The starting design is a 73-residue minibinder with a long opening loop and two helices. It lies against a bacterial protein annotated as a twin-arginine translocation pathway signal. Every structure here is predicted, and every binding outcome is inferred from those structures without any measurement.

Target: MNQRRSFLKSSVVLASAIGMPALAKAAQTGPVERSVRLYNTHTGESLRSVFWAEGQFIPDALKDINKLLRDHRNNKIAEMDPKLIVLLNDVSEKFGDNQVLHIISGYRSPESNAKLAAASGGVAKHSMHMDGKAIDIRLPGKNLAQLHKAAMAMKAGGVGYYPDSQFVHMDTGRVRYW

Starting binder: MKFKARFEDDDEAENPEDYFEALPEYFENEADALFDELEEAEESGSEEAEEIRRELKELRADYDRQYAELAAQ

Folding the sequences together gives this model.
């Protein structure tokens, strides 16, 4: 009786080991890829980056994105919130494949933010751009009001509308619209 | 708010494109400060929430006016 139970346990383990690796590989062969195409309007730099594949972020791709989104006034780089990059991808795809997001502003360093306050004679105020959680964008050839509506529909953070300056602000903070 | 008037003492601020770039960023910072106040007022159930919403509308109007003034130069 005990030897039969041992053989059954060994047979079950052997069959599981043979079957599971092949099934696990097949289940992993079709990961969803996520990409962005970015153009920095201040630096003239362009980037096409696959930043998510096989169920995970690609660290080197995120680093390239962080550099493109750096503070254009002083070239300081911060880690952008990966959720913001996913949001950019989701919003851009509503307008079709291969959209190039024009970046008006990404990261804003404390130094650049303080210069804004000094220019106004006021006290420096916090900005989600300082946290790497906000971005100002447009899609050339697309209606800016439609971009604004698409961003608001995501309910993923704040969304601001700037028709005169020709951009939409998006962030990963509280849901709020202006 | 008098964004352009406060730029007068800075030689670096005489390029019109610098003003057009800075004005929306300044407005965003001011709006976010009001949204922080609004969140606190709404969480506490304060009647100040309606006042803060009115201040946000006034801030947008001020931004639009200042943008139009810059564009007319």
């Amino acid at each position: 009786m005990n030897q039969r139970r041992s053989f059954l346990k060994s047979s079950v383990v052997l069959a599981s080991a043979i079957g599971m690796p092949a099934l696990a590989k097949a289940a992993q062969t079709g990961p969803v890829e996520r990409s962005v195409r970015l153009y920095n309007t201040h630096t003239g730099e362009s980037l096409r980056s696959v930043f998510w594949a096989e169920g995970q972020f690609i660290p080197d791709a995120l680093k390239d994105i962080n550099k493109l989104l750096r503070d254009h006034r002083n070239n300081k780089i911060a880690e952008m919130d990966p959720k913001l990059i996913v949001l950019l991808n989701d919003v851009s795809e509503k307008f079709g494949d291969n959209q190039v997001l024009h970046i008006i502003s990404g990261y804003r360093s404390p130094e650049s933010n303080a210069k804004l306050a000094a220019a106004s004679g006021g006290v420096a105020k916090h900005s989600m751009h300082m946290d790497g959680k906000a971005i100002d964008i447009r899609l050339p050839g697309k209606n800016l009001a439609q971009l604004h509506k698409a961003a608001m529909a995501m309910k993923a953070g704040g969304v601001g509308y700037y028709p005169d300056s020709q951009f939409v602000h998006m962030d990963t903070g509280r849901v709020r619209y202006w | 708010m008098k964004f352009k008037a406060r730029f007068e003492d800075d030689d670096e601020a005489e390029n019109p494109e610098d003003y057009f770039e800075a004005l929306p960023e300044y407005f965003e910072n001011e709006a976010d400060a009001l949204f922080d106040e609004l969140e606190e007022a709404e969480e506490s159930g304060s009647e100040e929430a309606e006042e803060i919403r009115r201040e946000l509308k006034e801030l947008r109007a001020d931004y639009d006016r200042q943008y139009a003034e810059l564009a007319a130069q």

The binder's first helix makes most of the contacts. Its Glu21, Glu25, Asp32, Asp36 and Glu39 form salt bridges with target arginines, while its Pro24, Phe27 and Phe35 meet an aromatic patch that includes the target's Tyr162, Phe167 and Trp178. From the second helix, Tyr63 and Tyr67 reach the target's Tyr162 and the loop that follows it. Each mutant edits the binder and is compared with the reference, the best design so far, which is initially the starting design.

Do P24L, F27M, D36E and Y63K together hurt predicted binding? Yes, they do, and the binder adopts a different pose. Its Leu24 leaves the aromatic patch for the target's Lys125, while Met27 and Lys63 find no steady partners. Residue 36 trades the target's Arg174 for His42, His72 and Arg73. Removing three rings from the patch may unseat the binder, but no single edit can be blamed.

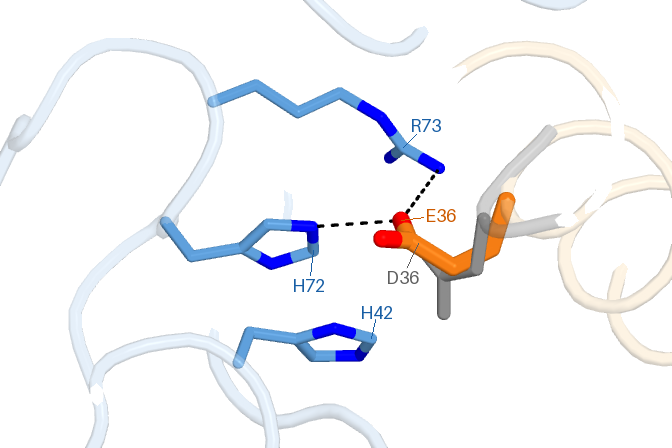
D36E near target His42, His72 and Arg73, with the old binder laid onto the new pose; the old side chain is gray, the new one orange and the target's residues blue. In every panel, a dashed line is a polar contact in that particular model; the text counts only contacts that most of the models share.

Which is predicted to bind more strongly, Y67H or the reference? The reference. In the second helix, Tyr67 rests against the target's Asp164 and hydrogen-bonds to its backbone. The shorter histidine keeps the touch but loses the bond, which plausibly explains the cost.

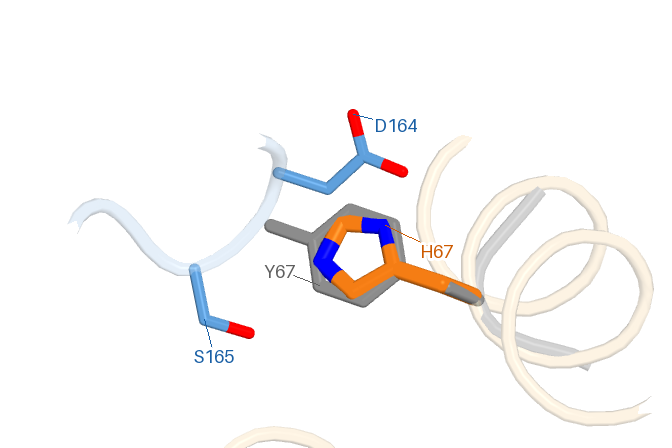
Y67H beside target Asp164 and Ser165.

With F7W, P24L, E28M and Y63H, is binding tightened or loosened? Greatly loosened, the prediction says. Loop residue 7 stays off the target. Met28 adds the target's Trp178 to its contact with His169, but Leu24 loses the target's Phe167 and His63 only grazes Tyr162. The pose shifts, and the binder's Tyr67 loses its hydrogen bond. A poorer fit around the aromatic patch may outweigh the new contacts.

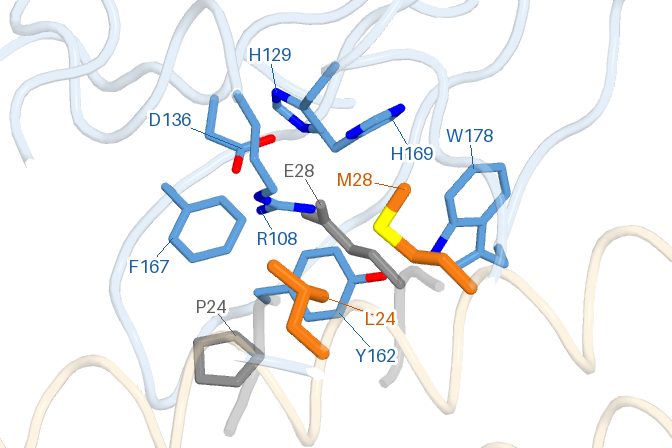
E28M and P24L near target Tyr162, Phe167, His169 and Trp178.

Do F7A, E21P, A33S and Y67W hurt binding? Yes, severely in the prediction, which no longer places the binder reliably. Positions 7 and 33 have no steady target contacts to lose. Proline at 21 removes an acid that pairs with the target's Arg73 and may distort the helix, while tryptophan at 67 lacks tyrosine's hydroxyl. Either could contribute.

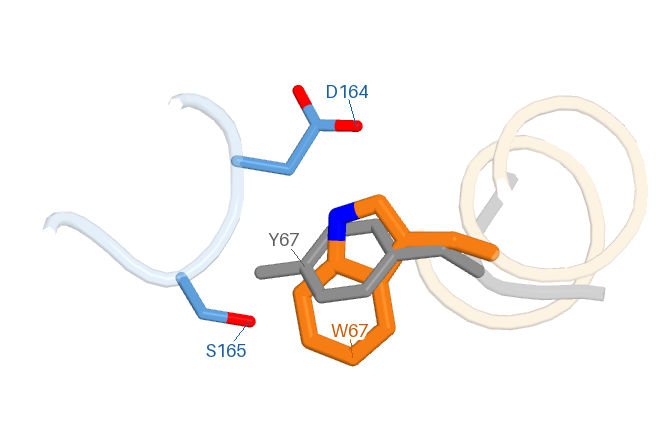
Y67W near target Asp164 and Ser165, with the mutant laid onto the earlier design's pose.

How does a mutant with F3M, R6D, F7Y and A22L rank against the reference? The reference is predicted to bind far more strongly. In the binder's loop, position 3 loses the target's Ser120, position 6 loses a faint touch on Ala119, and position 7 remains unengaged. Leu22 meets the target's Leu116, as alanine does. The loop may need those contacts, though such small changes do not fully explain so large a drop.

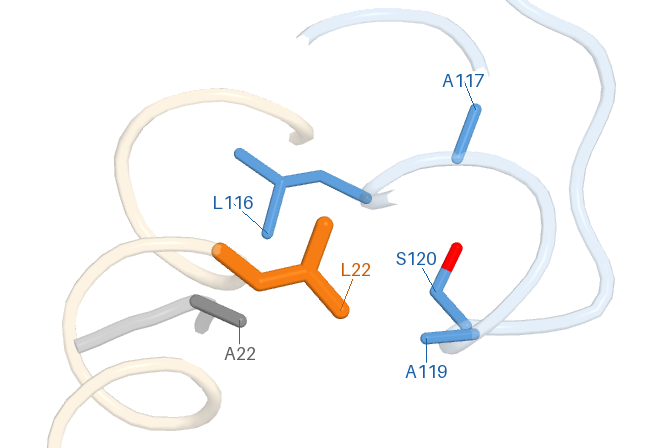
A22L beside target Leu116, Ala117, Ala119 and Ser120.

Do P24E, E25D, E28K and E30T, all in the first helix, tighten or loosen predicted binding? Seemingly neither. Glu24 keeps proline's aromatic neighbours and adds hydrogen bonds to the target's Tyr162 and Ser165. Asp25 preserves the salt bridge to the target's Arg108, and Lys28 lies along its His169 and Trp178. Thr30 drops a marginal contact, and the binder's Tyr63 slips off the target's Tyr162. Gains and losses may cancel, and the reference stays.

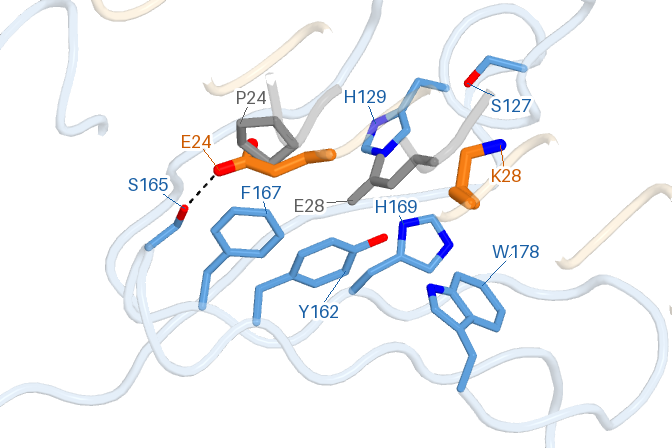
E28K and P24E near target Tyr162, Ser165, Phe167, His169 and Trp178.

Does E21S hurt binding? Yes, according to the prediction. The binder's Glu21 hydrogen-bonds to the target's His72 and forms a salt bridge with Arg73. Serine manages only a hydrogen bond to Arg73, and the binder's Glu25 now sits near the like-charged target Asp136. This site seems to favor glutamate's reach and negative charge.

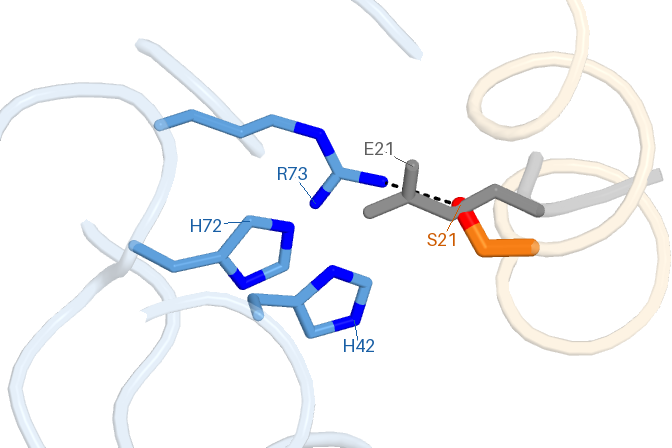
E21S near target His42, His72 and Arg73.

Rank R6N, E25L, D32N and Y67H together against the reference: which binds more strongly? Neither; they look equivalent in the prediction. Asn6 is clear of the target, and Leu25 exchanges the salt bridge with the target's Arg108 for nonpolar contact with Leu116. Asn32 replaces another salt bridge with hydrogen bonds to the target's Arg174 and Arg176. His67 loses the backbone bond to the target's Asp164 but gains one to Ser165. Since Y67H alone is costly, something here may compensate.

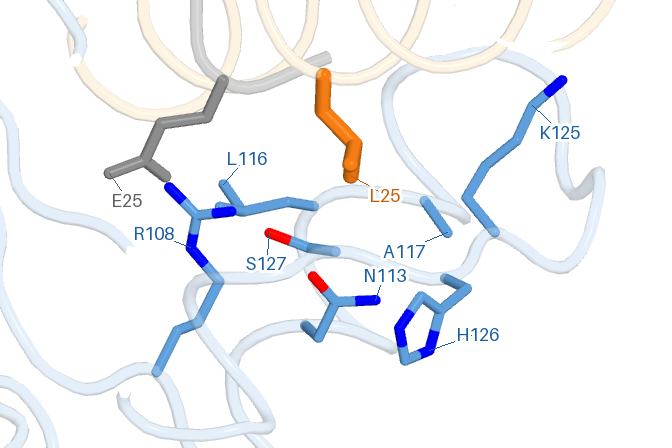
E25L near target Arg108, Asn113, Leu116, Ala117 and Lys125.

With F3L, is predicted binding tightened or loosened? Loosened. The binder's Phe3 lies against the target's Ser120, whereas leucine, like methionine earlier, makes no steady contact. Both replacements are hydrophobic, so the broad, flat ring is probably what helps this loop settle on the target.

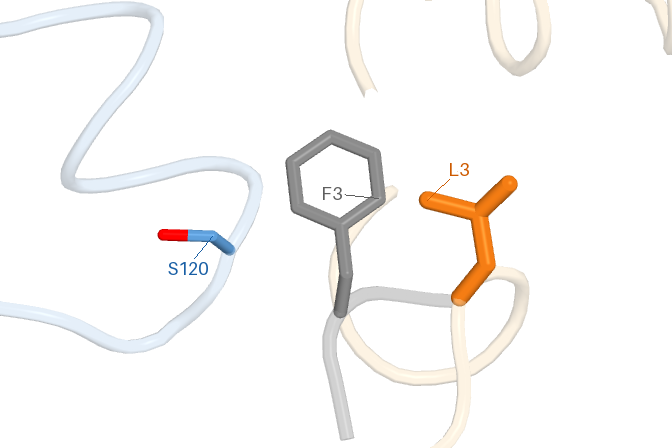
F3L beside target Ser120.

Does Y63Q hurt binding? Yes, the predicted loss is large, and no dependable pose remains. The binder's Tyr63 sets its ring against the target's Tyr162 and hydrogen-bonds to Ser165. Glutamine can form hydrogen bonds but offers no aromatic face. Lysine and histidine also make little or no contact here, which suggests that tyrosine helps seat the second helix.

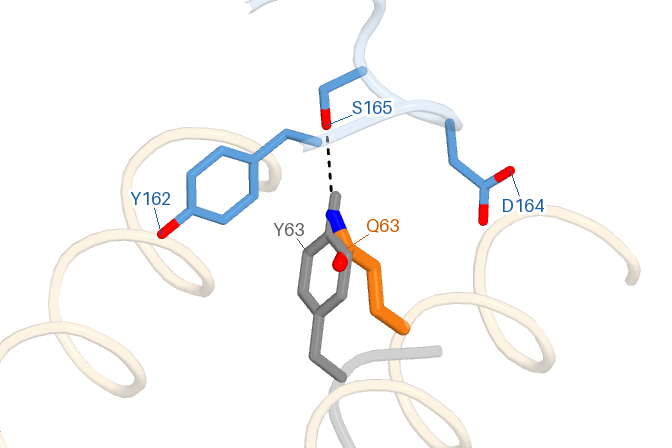
Y63Q near target Tyr162, Asp164 and Ser165.

Which binds more strongly, the reference or a mutant with E21W, E25G, N29I and D36E? The reference, by a wide predicted margin. The mutant's placement is too uncertain for its contacts to be read. It removes the acids facing the target's Arg73 and Arg108, alters the partners of its Lys125 and Arg174, and puts flexible glycine into a helix. Any of these could matter.

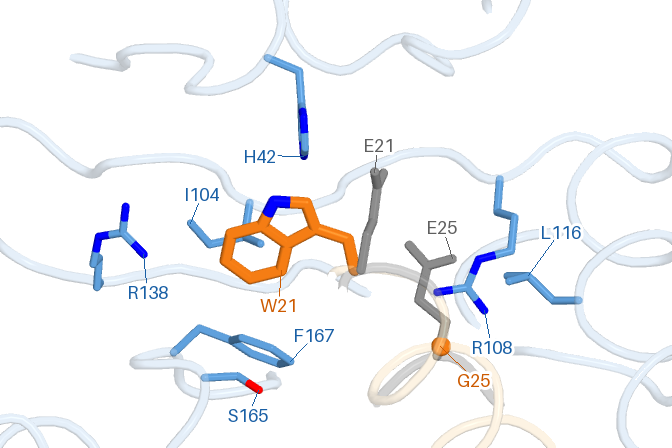
E21W and E25G near target His42, Arg108, Leu116 and Phe167.

With N29S, is binding tightened or loosened? Neither, as modelled. Serine in the first helix leans against the target's Lys125 just as asparagine does, so a smaller polar side chain seems adequate. The reference keeps Asn29.

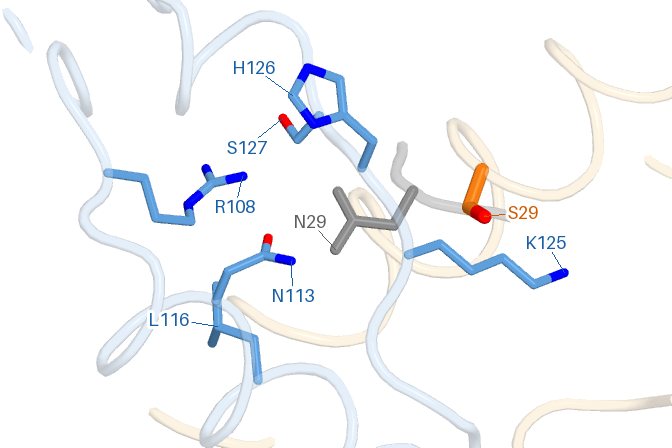
N29S near target Lys125, His126 and Ser127.

Does E28Q hurt predicted binding? Yes, it does. The binder's Glu28 rests against the target's His169. Glutamine hydrogen-bonds to both His169 and Tyr162 and also touches Trp178, so the contacts do not explain the loss. Charge is an uncertain explanation, since lysine here is tolerated alongside other edits. A busier interface need not be a better one.

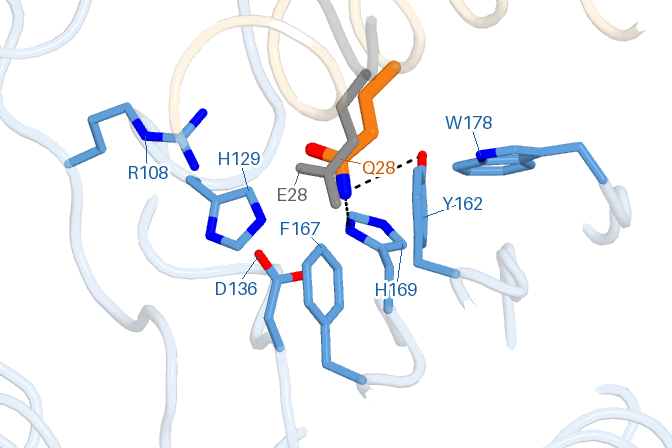
E28Q near target Tyr162, Phe167, His169 and Trp178.

Rank E25L alone against the reference: which is predicted to bind more strongly? The mutant. Position 25 gives up its salt bridge with the target's Arg108 and settles against Ala117 on a target helix. The binder's Asp18 now meets the target's Leu116, and its Asn29 hydrogen-bonds to the backbone of the target's His126, although some contacts with the aromatic patch lapse. Covering nonpolar surface seems worth more here than the charge pair. E25L is carried forward into the new reference.

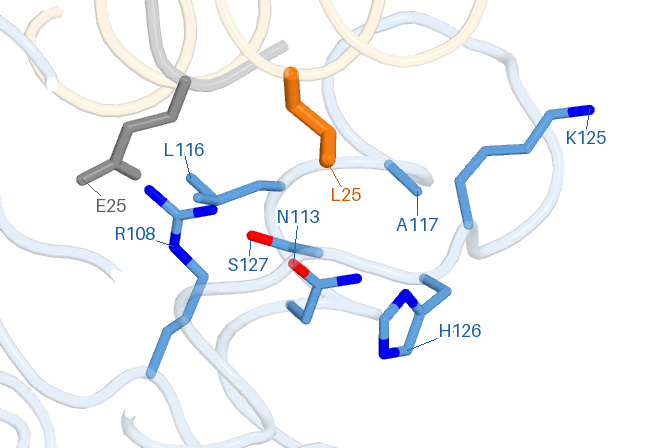
E25L near target Arg108, Leu116, Ala117 and His126.

Does D11S tighten or loosen binding? Neither, by the look of the prediction. This position in the binder's loop has no steady target contact as either aspartate or serine, so its charge probably matters little. The edit is not kept.

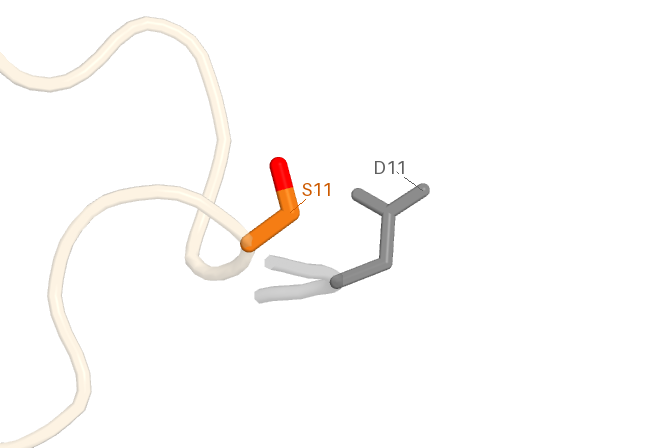
D11S with the old binder laid onto the new pose and no target residue close enough to draw.

Do E14N, P24D, Y26W and E28W hurt predicted binding? Yes, greatly. Asn14 loses a light touch on the target's Lys115, Asp24 adds a hydrogen bond to its Ser165, and residue 26 still only brushes the surface. Trp28 gives up the hydrogen bond that Glu28 now makes to the target's Tyr162 and spreads toward His126 and Ser127. The binder's Tyr19 and Ala22 leave the target helix, although its Arg6 and Phe7 gain contacts there. The bulkier rings may displace the first helix, but neither is tested alone.

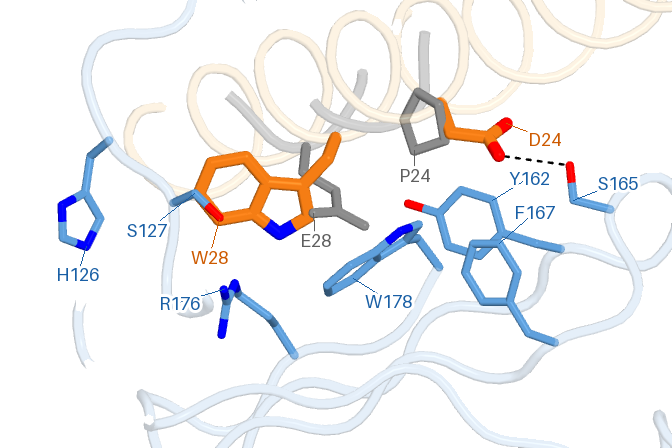
E28W and P24D near target His126, Ser127, Tyr162, Ser165 and Trp178.

How does a mutant with A5P, A13L, Y26A and Y67H rank against the reference? The mutant is predicted to bind more strongly. In the loop, Pro5 loses a faint contact, while Leu13 reaches the target's Lys115 and Ala119, where alanine had no hold. Ala26 stays marginal, and His67 again loses the backbone bond to the target's Asp164. The binder's Glu21 gains the target's Ser105 and Arg108. The new leucine contact is a plausible benefit, but the credit belongs to the group, and all four edits are kept.

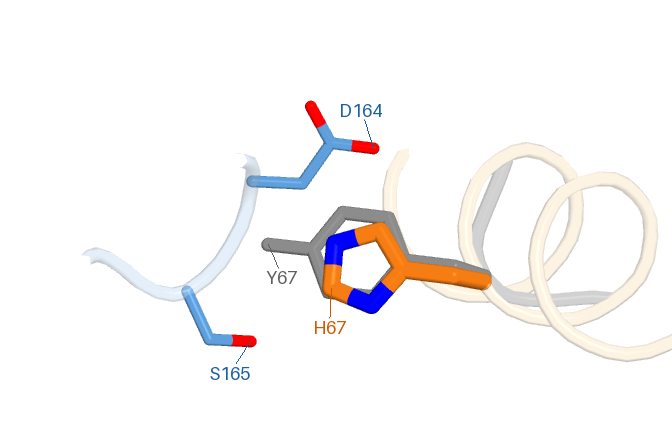
Y67H near target Asp164 and Ser165.

The best design overall therefore carries A5P, A13L, E25L, Y26A and Y67H. It is predicted to bind far better than the starting design, with a confidently modelled interface.

Final binder: MKFKPRFEDDDELENPEDYFEALPLAFENEADALFDELEEAEESGSEEAEEIRRELKELRADYDRQHAELAAQ

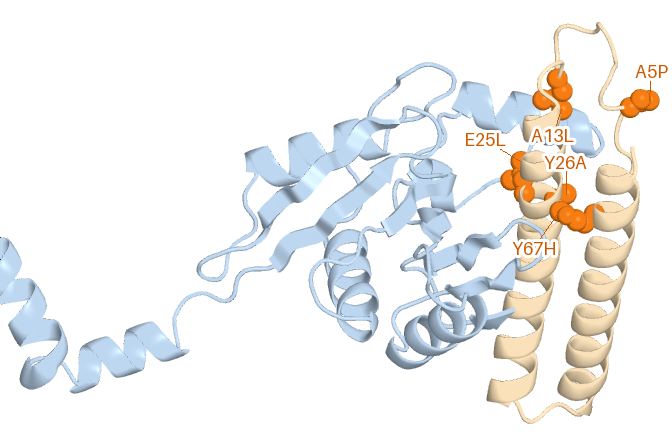
The final complex, with the target pale blue, the binder pale orange and the side chains that differ from the start shown as orange spheres.

The predictions favor nonpolar cover along the target's surface from Asn113 to Ser120. The binder supplies it with leucine at 25 and phenylalanine at 3, both supported by single edits, and with Leu13 and Ala22. Against the target's Tyr162 and Trp178, the favored arrangement keeps tyrosine at binder position 63, supported by Pro24, Phe27 and Phe35. Glutamate is preferred to glutamine at 28, while a small polar residue suffices at 29.

The predictions also favor acids facing the target's arginines, most clearly binder Glu21, which ends up pairing with Arg73 and Arg108. The binder's Asp32, Asp36 and Glu39 pair with the target's Arg176 and Arg174, though none is tested alone. Edits to avoid are those that remove the ring at 3 or 63 or the acid at 21. Histidine at 67 is unfavorable alone and appears acceptable only in company, while proline or glycine substitutions in the first helix and added bulk at 26 and 28 deserve caution, having appeared only in mutants predicted to be much weaker.